Minibinder variants against a GNAT family acetyltransferase

Target, an acetyltransferase (GNAT) family protein from Actinomycetota: MKVRHREPTDLPVVKAFLADNHSTRVARLGRMAHPLDHPALLAETDDGTFAGLLTYVPDPDDGSCEILTLHAVNQWQGAGTALISAVERVAAEQGIRRLWLITTNDNVDALRFYQRRGFRIADIRVGGVDECRARLKPEIPEIGDYGIPIRDEIILEKEVAAH

Starting binder and initial reference: NEEEELRSLESAVKILISFLKRIKEGKEVKESKAGFEYQMAHIERLFKKYPGYKSKPFKKLKKKFEKVVKEAEKQ

Structure prediction before any mutation:
Amino acid sequence: MKVRHREPTDLPVVKAFLADNHSTRVARLGRMAHPLDHPALLAETDDGTFAGLLTYVPDPDDGSCEILTLHAVNQWQGAGTALISAVERVAAEQGIRRLWLITTNDNVDALRFYQRRGFRIADIRVGGVDECRARLKPEIPEIGDYGIPIRDEIILEKEVAAH
Amino acid sequence: NEEEELRSLESAVKILISFLKRIKEGKEVKESKAGFEYQMAHIERLFKKYPGYKSKPFKKLKKKFEKVVKEAEKQ
Repeated sequence: MKVRHREPTDLPVVKAFLADNHSTRVARLGRMAHPLDHPALLAETDDGTFAGLLTYVPDPDDGSCEILTLHAVNQWQGAGTALISAVERVAAEQGIRRLWLITTNDNVDALRFYQRRGFRIADIRVGGVDECRARLKPEIPEIGDYGIPIRDEIILEKEVAAH
Repeated sequence: NEEEELRSLESAVKILISFLKRIKEGKEVKESKAGFEYQMAHIERLFKKYPGYKSKPFKKLKKKFEKVVKEAEKQ
């Protein structure tokens, strides 16, 4: 599994993949973000097949970087782990010490994935998804993974080693 | 090895289907058709690279690929 920065020729596959994952627009913390406006990392198999995408929002002045989206085409190829490792290196190169992300209360698979990779819960915004649905993105479903009502935002974070 | 190659082919076909879905929805159709053709050529190269595989999963995936291509021709 190899990871590289997005190039202009990747735009069609990135758009299609974000759309498939309902992530062309991302409502979080009461604000809308557009992943196409931000830097991205692509995971590829050794034969050059697109395997995953991570979009991120660096804030060097704050010393933090948000992981805005993370999606793998196939969870059995290790793309998610490779993308996390790569964004850690990108963050370290920019002097950033904190990665953070928001997932929703229903997304227990993301909670498992990130915590196993050294992320911890930093905060919970109770009703944060209810707010985003009402004010920004009414297409957010009421019921999510495993039949769980989608209501809350969970903030996860990880310290980035200095390099 | 055959398992990794099969997974890569499965992922490539999944992305091909993503482009077809966008074409059918009328979203950025020119760009999506160009992406579909590029992805189709990539999958064809992968199938030529692995001509010795006779496994059921490989044959099933090739049939799935051919069905997706035929469906795209109707658009």

Computation, not experiment, underlies every structure and effect on binding reported here.

Variant 1. Arg7Lys changes a helix 1 residue that lies against target Trp76 and hydrogen-bonds to its backbone; Glu66Lys changes a helix 3 residue without steady target contact. Following both mutations, the binder is predicted to bind more weakly. Its placement is uncertain. Lysine may replace the flat guanidinium poorly, though either mutation could be responsible.

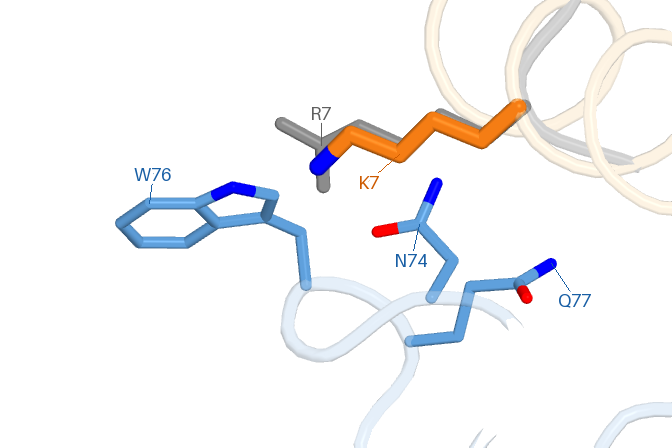
Arg7Lys on the reference pose, with the old side chain gray, the new one orange and target Asn74, Trp76 and Gln77 blue. Throughout, dashed lines are the polar contacts of just the one model drawn; the text counts only contacts that most of the models share.

Variant 2. Arg7Pro and Arg22Met remove helix 1 arginines that touch target Trp76 and Ala16, respectively. Their predicted effect on binding, judged against the reference, is a large reduction. No reliable complex emerges; proline may distort the helix in addition to costing a contact.

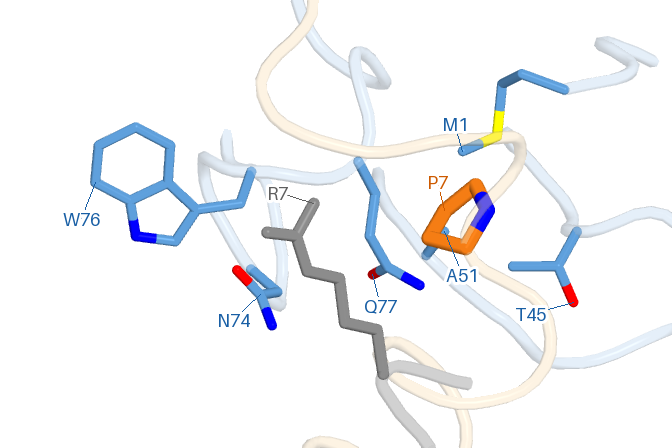
Arg7Pro on the reference pose, near target Thr45, Trp76 and Gln77.

Variant 3. Glu28Asp, in a loop, and Glu31Phe, in helix 2, alter two salt-bridge partners of target Lys15. Glu31 also rests against target Pro12. With these mutations, the binder is expected to bind far less avidly. The new contacts are unresolved, but disrupted charge pairing is a plausible cause.

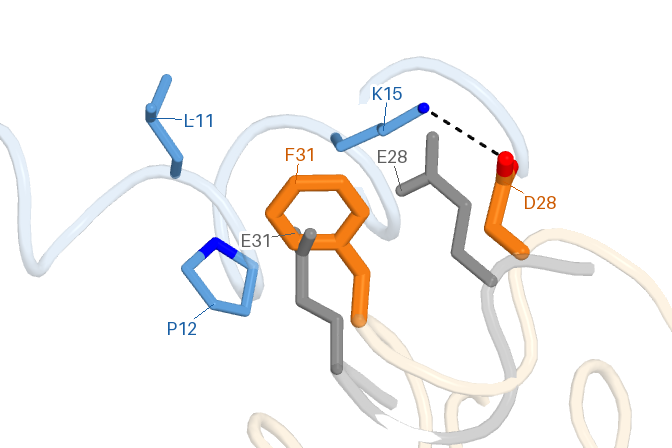
Glu31Phe and Glu28Asp beside target Leu11, Pro12 and Lys15.

Variant 4. Arg22Met alters the contact with target Ala16, and Leu46Phe enlarges a helix 2 residue lying against target Asp47. Following these mutations, predicted binding is much weaker. Without a dependable structure or either single mutant, the cause stays open.

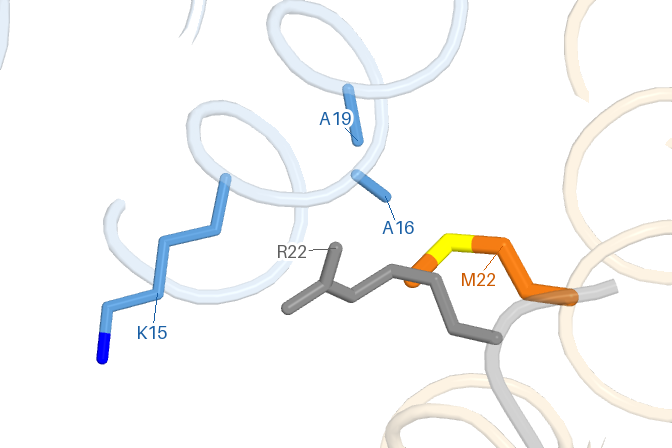
Arg22Met on the reference pose, near target Lys15, Ala16 and Ala19.

Variant 5. Glu31Asp alone shortens a side chain that meets target Pro12 and Lys15. The computed effect on binding is a large reduction. The binder has no settled position. Since the charge is retained, reach or aspartate's lower helix propensity probably matters.

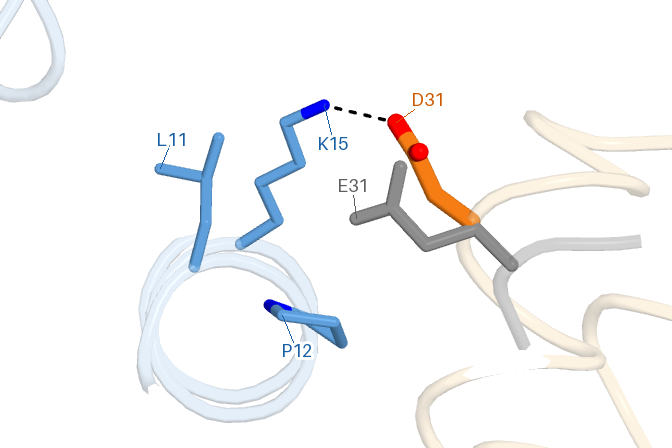
Glu31Asp beside target Leu11, Pro12 and Lys15.

Variant 6. Phe19Pro removes a helix 1 ring covering target Pro12, Val13 and Ala16, while Leu46Phe alters the contact with target Asp47. With this pair, the binder is expected to bind less avidly. The geometry is uncertain, but proline likely sacrifices both nonpolar packing and helix regularity.

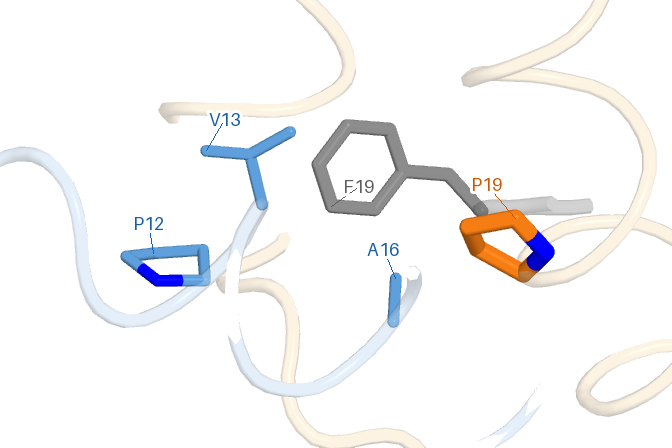
Phe19Pro on the reference pose, near target Pro12, Val13 and Ala16.

Variant 7. Ser11Tyr replaces a helix 1 serine that touches target Val73 and hydrogen-bonds to target Gln77; Glu31Trp removes a partner of target Lys15. Following these mutations, modelled binding is much weaker. No clear arrangement emerges. Crowding by the rings or the missing salt bridge could explain the loss.

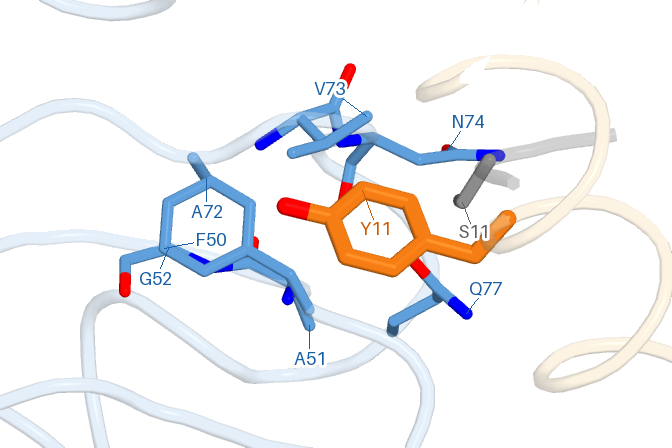
Ser11Tyr on the reference pose, near target Phe50, Val73 and Gln77.

Variant 8. Glu31Leu and Leu46Val change helix 2 residues contacting target Lys15 and Asp47, respectively. Their predicted effect on binding, against the reference, is a large reduction. Contacts cannot be assigned, though leucine cannot form a salt bridge and valine may fall short of its neighbor.

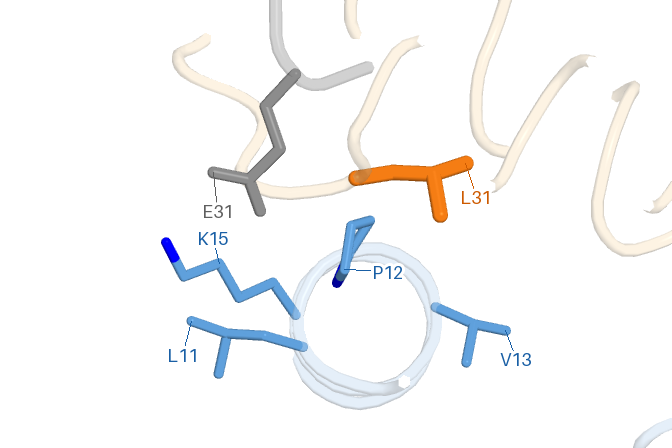
Glu31Leu on the reference pose, near target Pro12, Val13 and Lys15.

Variant 9. Glu28Trp replaces the loop carboxylate paired with target Lys15. With this mutation, the binder is expected to bind far less avidly. The indole's position is unknown, but the result suggests that this reference needs the charge or cannot accommodate the bulk.

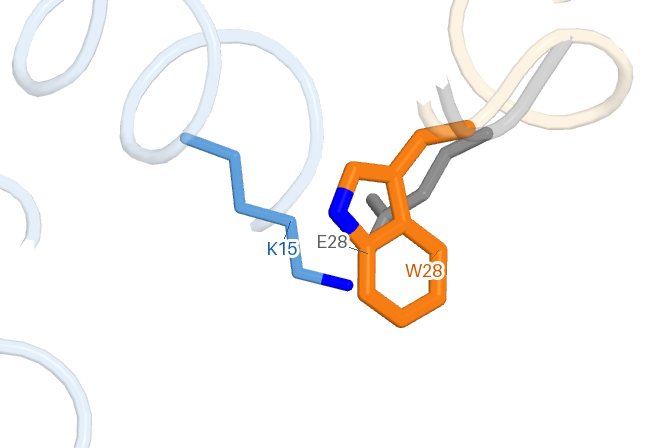
Glu28Trp on the reference pose, near target Lys15.

Variant 10. Glu28Asp and Glu31Thr shorten both partners of target Lys15 and neutralize one. Following these mutations, the binder is predicted to bind much more weakly. It lacks a well-defined pose, and weakened pairing with the lysine is again a possible reason.

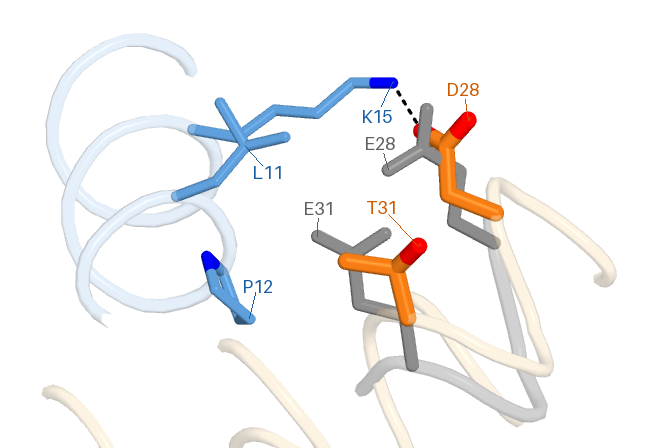
Glu31Thr and Glu28Asp beside target Leu11, Pro12 and Lys15.

Variant 11. Lys14Glu reverses the charge of a helix 1 residue that touches target Val73 and hydrogen-bonds to its backbone; Glu31Thr removes a bridge to target Lys15. The computed effect on binding is a large reduction. The interface is unresolved. Glutamate cannot donate lysine's hydrogen bond, so both sites may suffer.

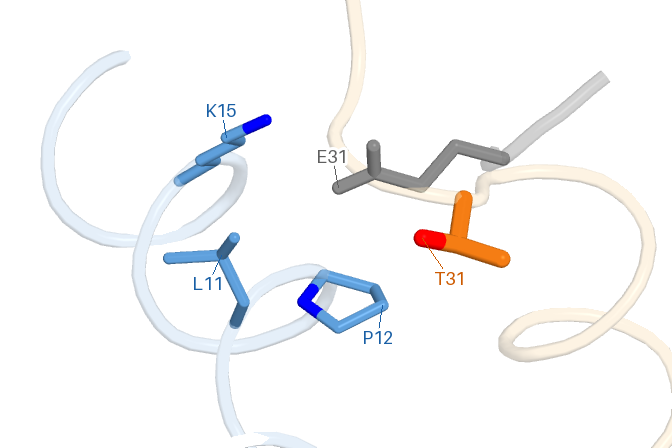
Glu31Thr on the reference pose, near target Leu11, Pro12 and Lys15.

Variant 12. Ser18Tyr enlarges a helix 1 residue hydrogen-bonded to target Asp20. With tyrosine, the binder is expected to bind far less avidly. No trustworthy complex results; the ring probably carries the hydroxyl too far out for a site that suits serine.

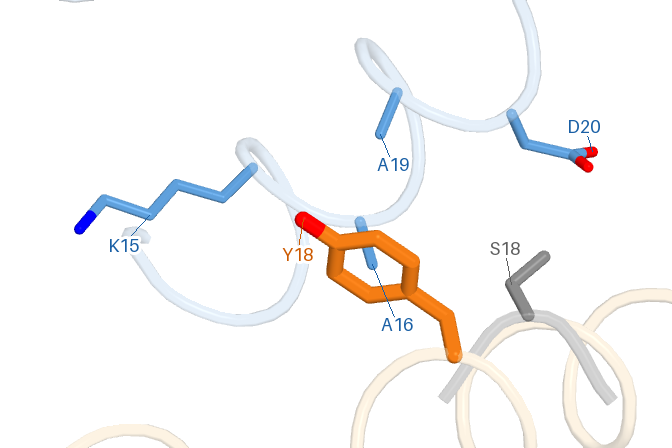
Ser18Tyr beside target Ala16, Ala19 and Asp20.

Variant 13. Ile15Leu shifts the branch point of a helix 1 side chain nestled against target Phe50 and Val73. Following this mutation, the binder is predicted to bind much more strongly. Leu15 keeps both neighbors and adds target Phe17. Binder Phe19 also reaches that ring, and binder Arg22 meets target Ala19 and Asp20. Meanwhile, binder Arg7 loses its hydrogen bond to target Trp76, and binder Ser11 and Lys14 stop packing against target Val73. Leucine's shape seems to seat the helix better on the hydrophobic patch. This variant replaces the starting binder as the reference.

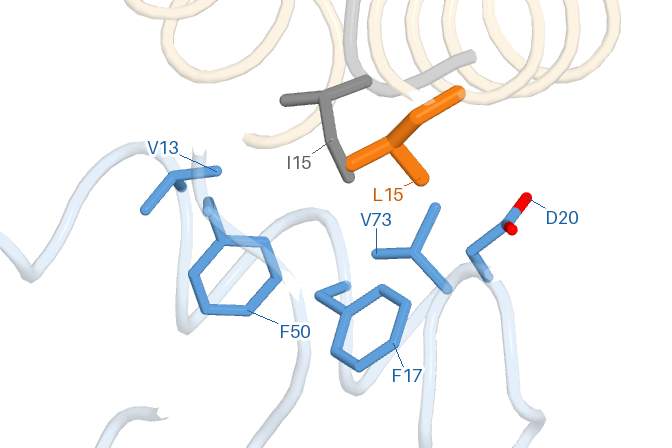
Ile15Leu beside target Phe17, Phe50 and Val73.

Variant 14. Ser18His replaces the hydroxyl bonded to target Asp20, and Arg22Tyr replaces the side chain lying along target Ala19 and Asp20. Their predicted effect on binding, judged against the new reference, is a large reduction. Placement is unreliable. Two rigid rings may suit the aspartate less well than a small donor and a flexible cation.

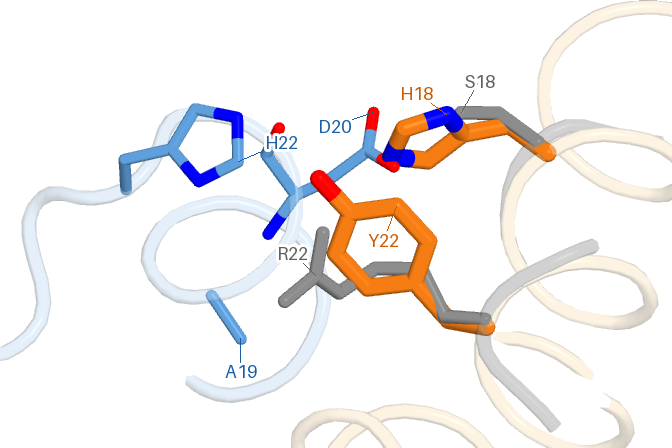
Arg22Tyr and Ser18His on the reference pose, near target Ala19, Asp20 and His22.

Variant 15. Ser32Phe and Ala34Glu change helix 2 residues that only graze target Ala16 and Pro12, respectively. With both, the binder is expected to bind more avidly. Phe32 spreads over target Ala16, Ala19 and Asp20, while Glu34 remains peripheral. Binder Arg22 trades its packing for a salt bridge and a backbone hydrogen bond with target Asp20. Binder Ser8 gains packing against target Thr45, and binder Glu28 leaves target Ala19. The ring's added coverage is the likelier cause, although neither mutation is tested alone. Both carry forward into the reference.

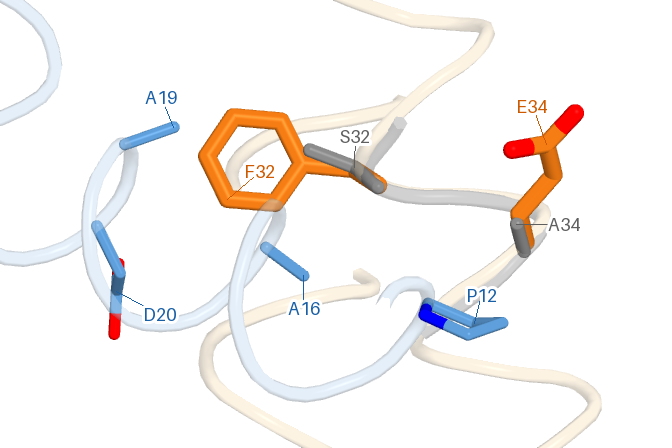
Ser32Phe and Ala34Glu beside target Pro12, Ala16, Ala19 and Asp20.

Variant 16. Phe19Leu and Phe32Val remove two rings that share target Ala16 and Asp20 and also touch target Phe17 and Ala19, respectively. Following these mutations, predicted binding is much weaker. The new contacts are undefined, but the smaller side chains probably leave the target helix poorly covered.

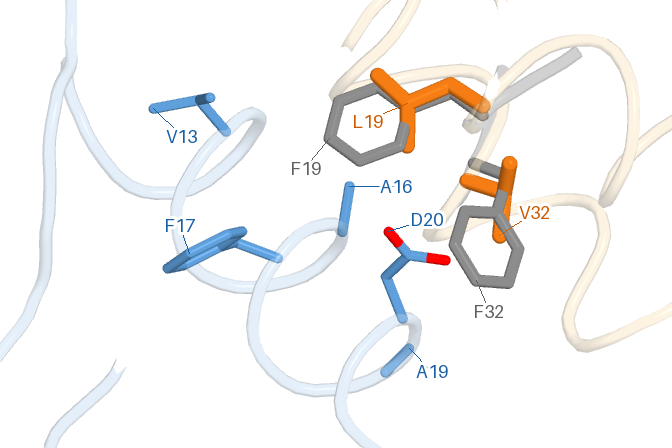
Phe19Leu and Phe32Val on the reference pose, near target Ala16, Phe17, Ala19 and Asp20.

Variant 17. Ser8Ala deletes a helix 1 hydroxyl from a residue hydrogen-bonded to target Thr45, Asp47 and Thr49; Phe32Trp enlarges the ring over target Ala16, Ala19 and Asp20. The computed effect on binding is a large reduction. No convincing pose appears. Lost hydrogen bonds, an oversized indole or both could be responsible.

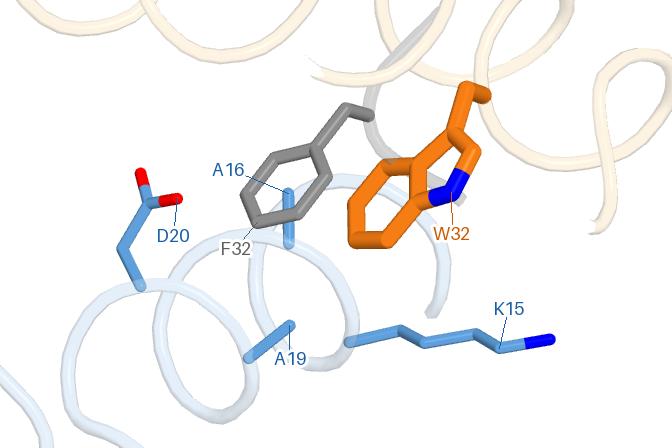
Phe32Trp beside target Ala16, Ala19 and Asp20.

Variant 18. Glu4Lys changes a helix 1 residue without steady target contact, and Glu31Val replaces a glutamate that now only brushes target Pro12, Lys15 and Ala16. With these mutations, the binder is expected to bind more avidly. Lys4 forms a salt bridge with target Asp46, and Val31 rests against target Lys15 and Ala16; either could supply the gain. Position 31 may tolerate replacement here because its original salt bridge is already absent from the reference. Both mutations are kept.

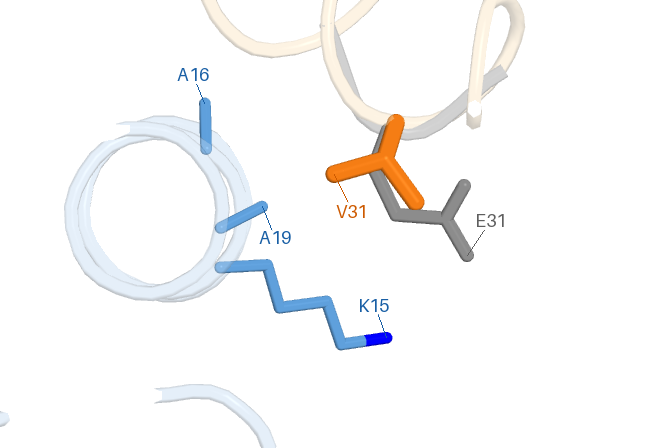
Glu31Val beside target Lys15, Ala16 and Ala19.

The best design overall is variant 18, which carries Glu4Lys, Ile15Leu, Glu31Val, Ser32Phe and Ala34Glu. Its interface is confidently modelled, and its predicted binding is far stronger than that of the starting binder.

Final sequence: NEEKELRSLESAVKLLISFLKRIKEGKEVKVFKEGFEYQMAHIERLFKKYPGYKSKPFKKLKKKFEKVVKEAEKQ

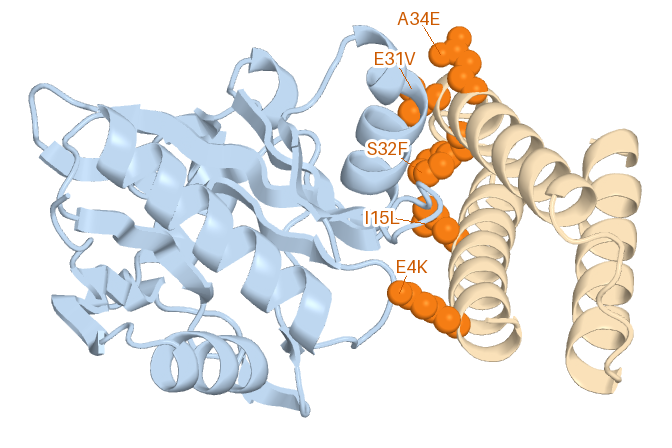
The final complex, with the target pale blue, the binder pale orange and side chains that differ from the start as orange spheres.

For this target, the predictions favor a closely fitted hydrophobic center. Binder position 15 prefers leucine to isoleucine against target Phe17, Phe50 and Val73, the only gain traced to a single mutation. Phenylalanines at binder positions 19 and 32 cover the target helix around Ala16, and paired mutations that shrink or enlarge these rings fare poorly.

Around that center, the favored design meets the target's acidic and hydroxyl groups with small donors and long cations. Binder Ser8 bonds to the target loop at Thr45, Asp47 and Thr49, binder Ser18 and Arg22 engage target Asp20, and binder Lys4 pairs with target Asp46.

The predictions disfavor bulk at binder position 18 and, on evidence from paired mutations only, proline in helix 1 or loss of Ser8 or Arg22. Binder glutamates 28 and 31 are best retained while they bridge to target Lys15; valine at 31 is accommodated in a design where its bridge has already gone.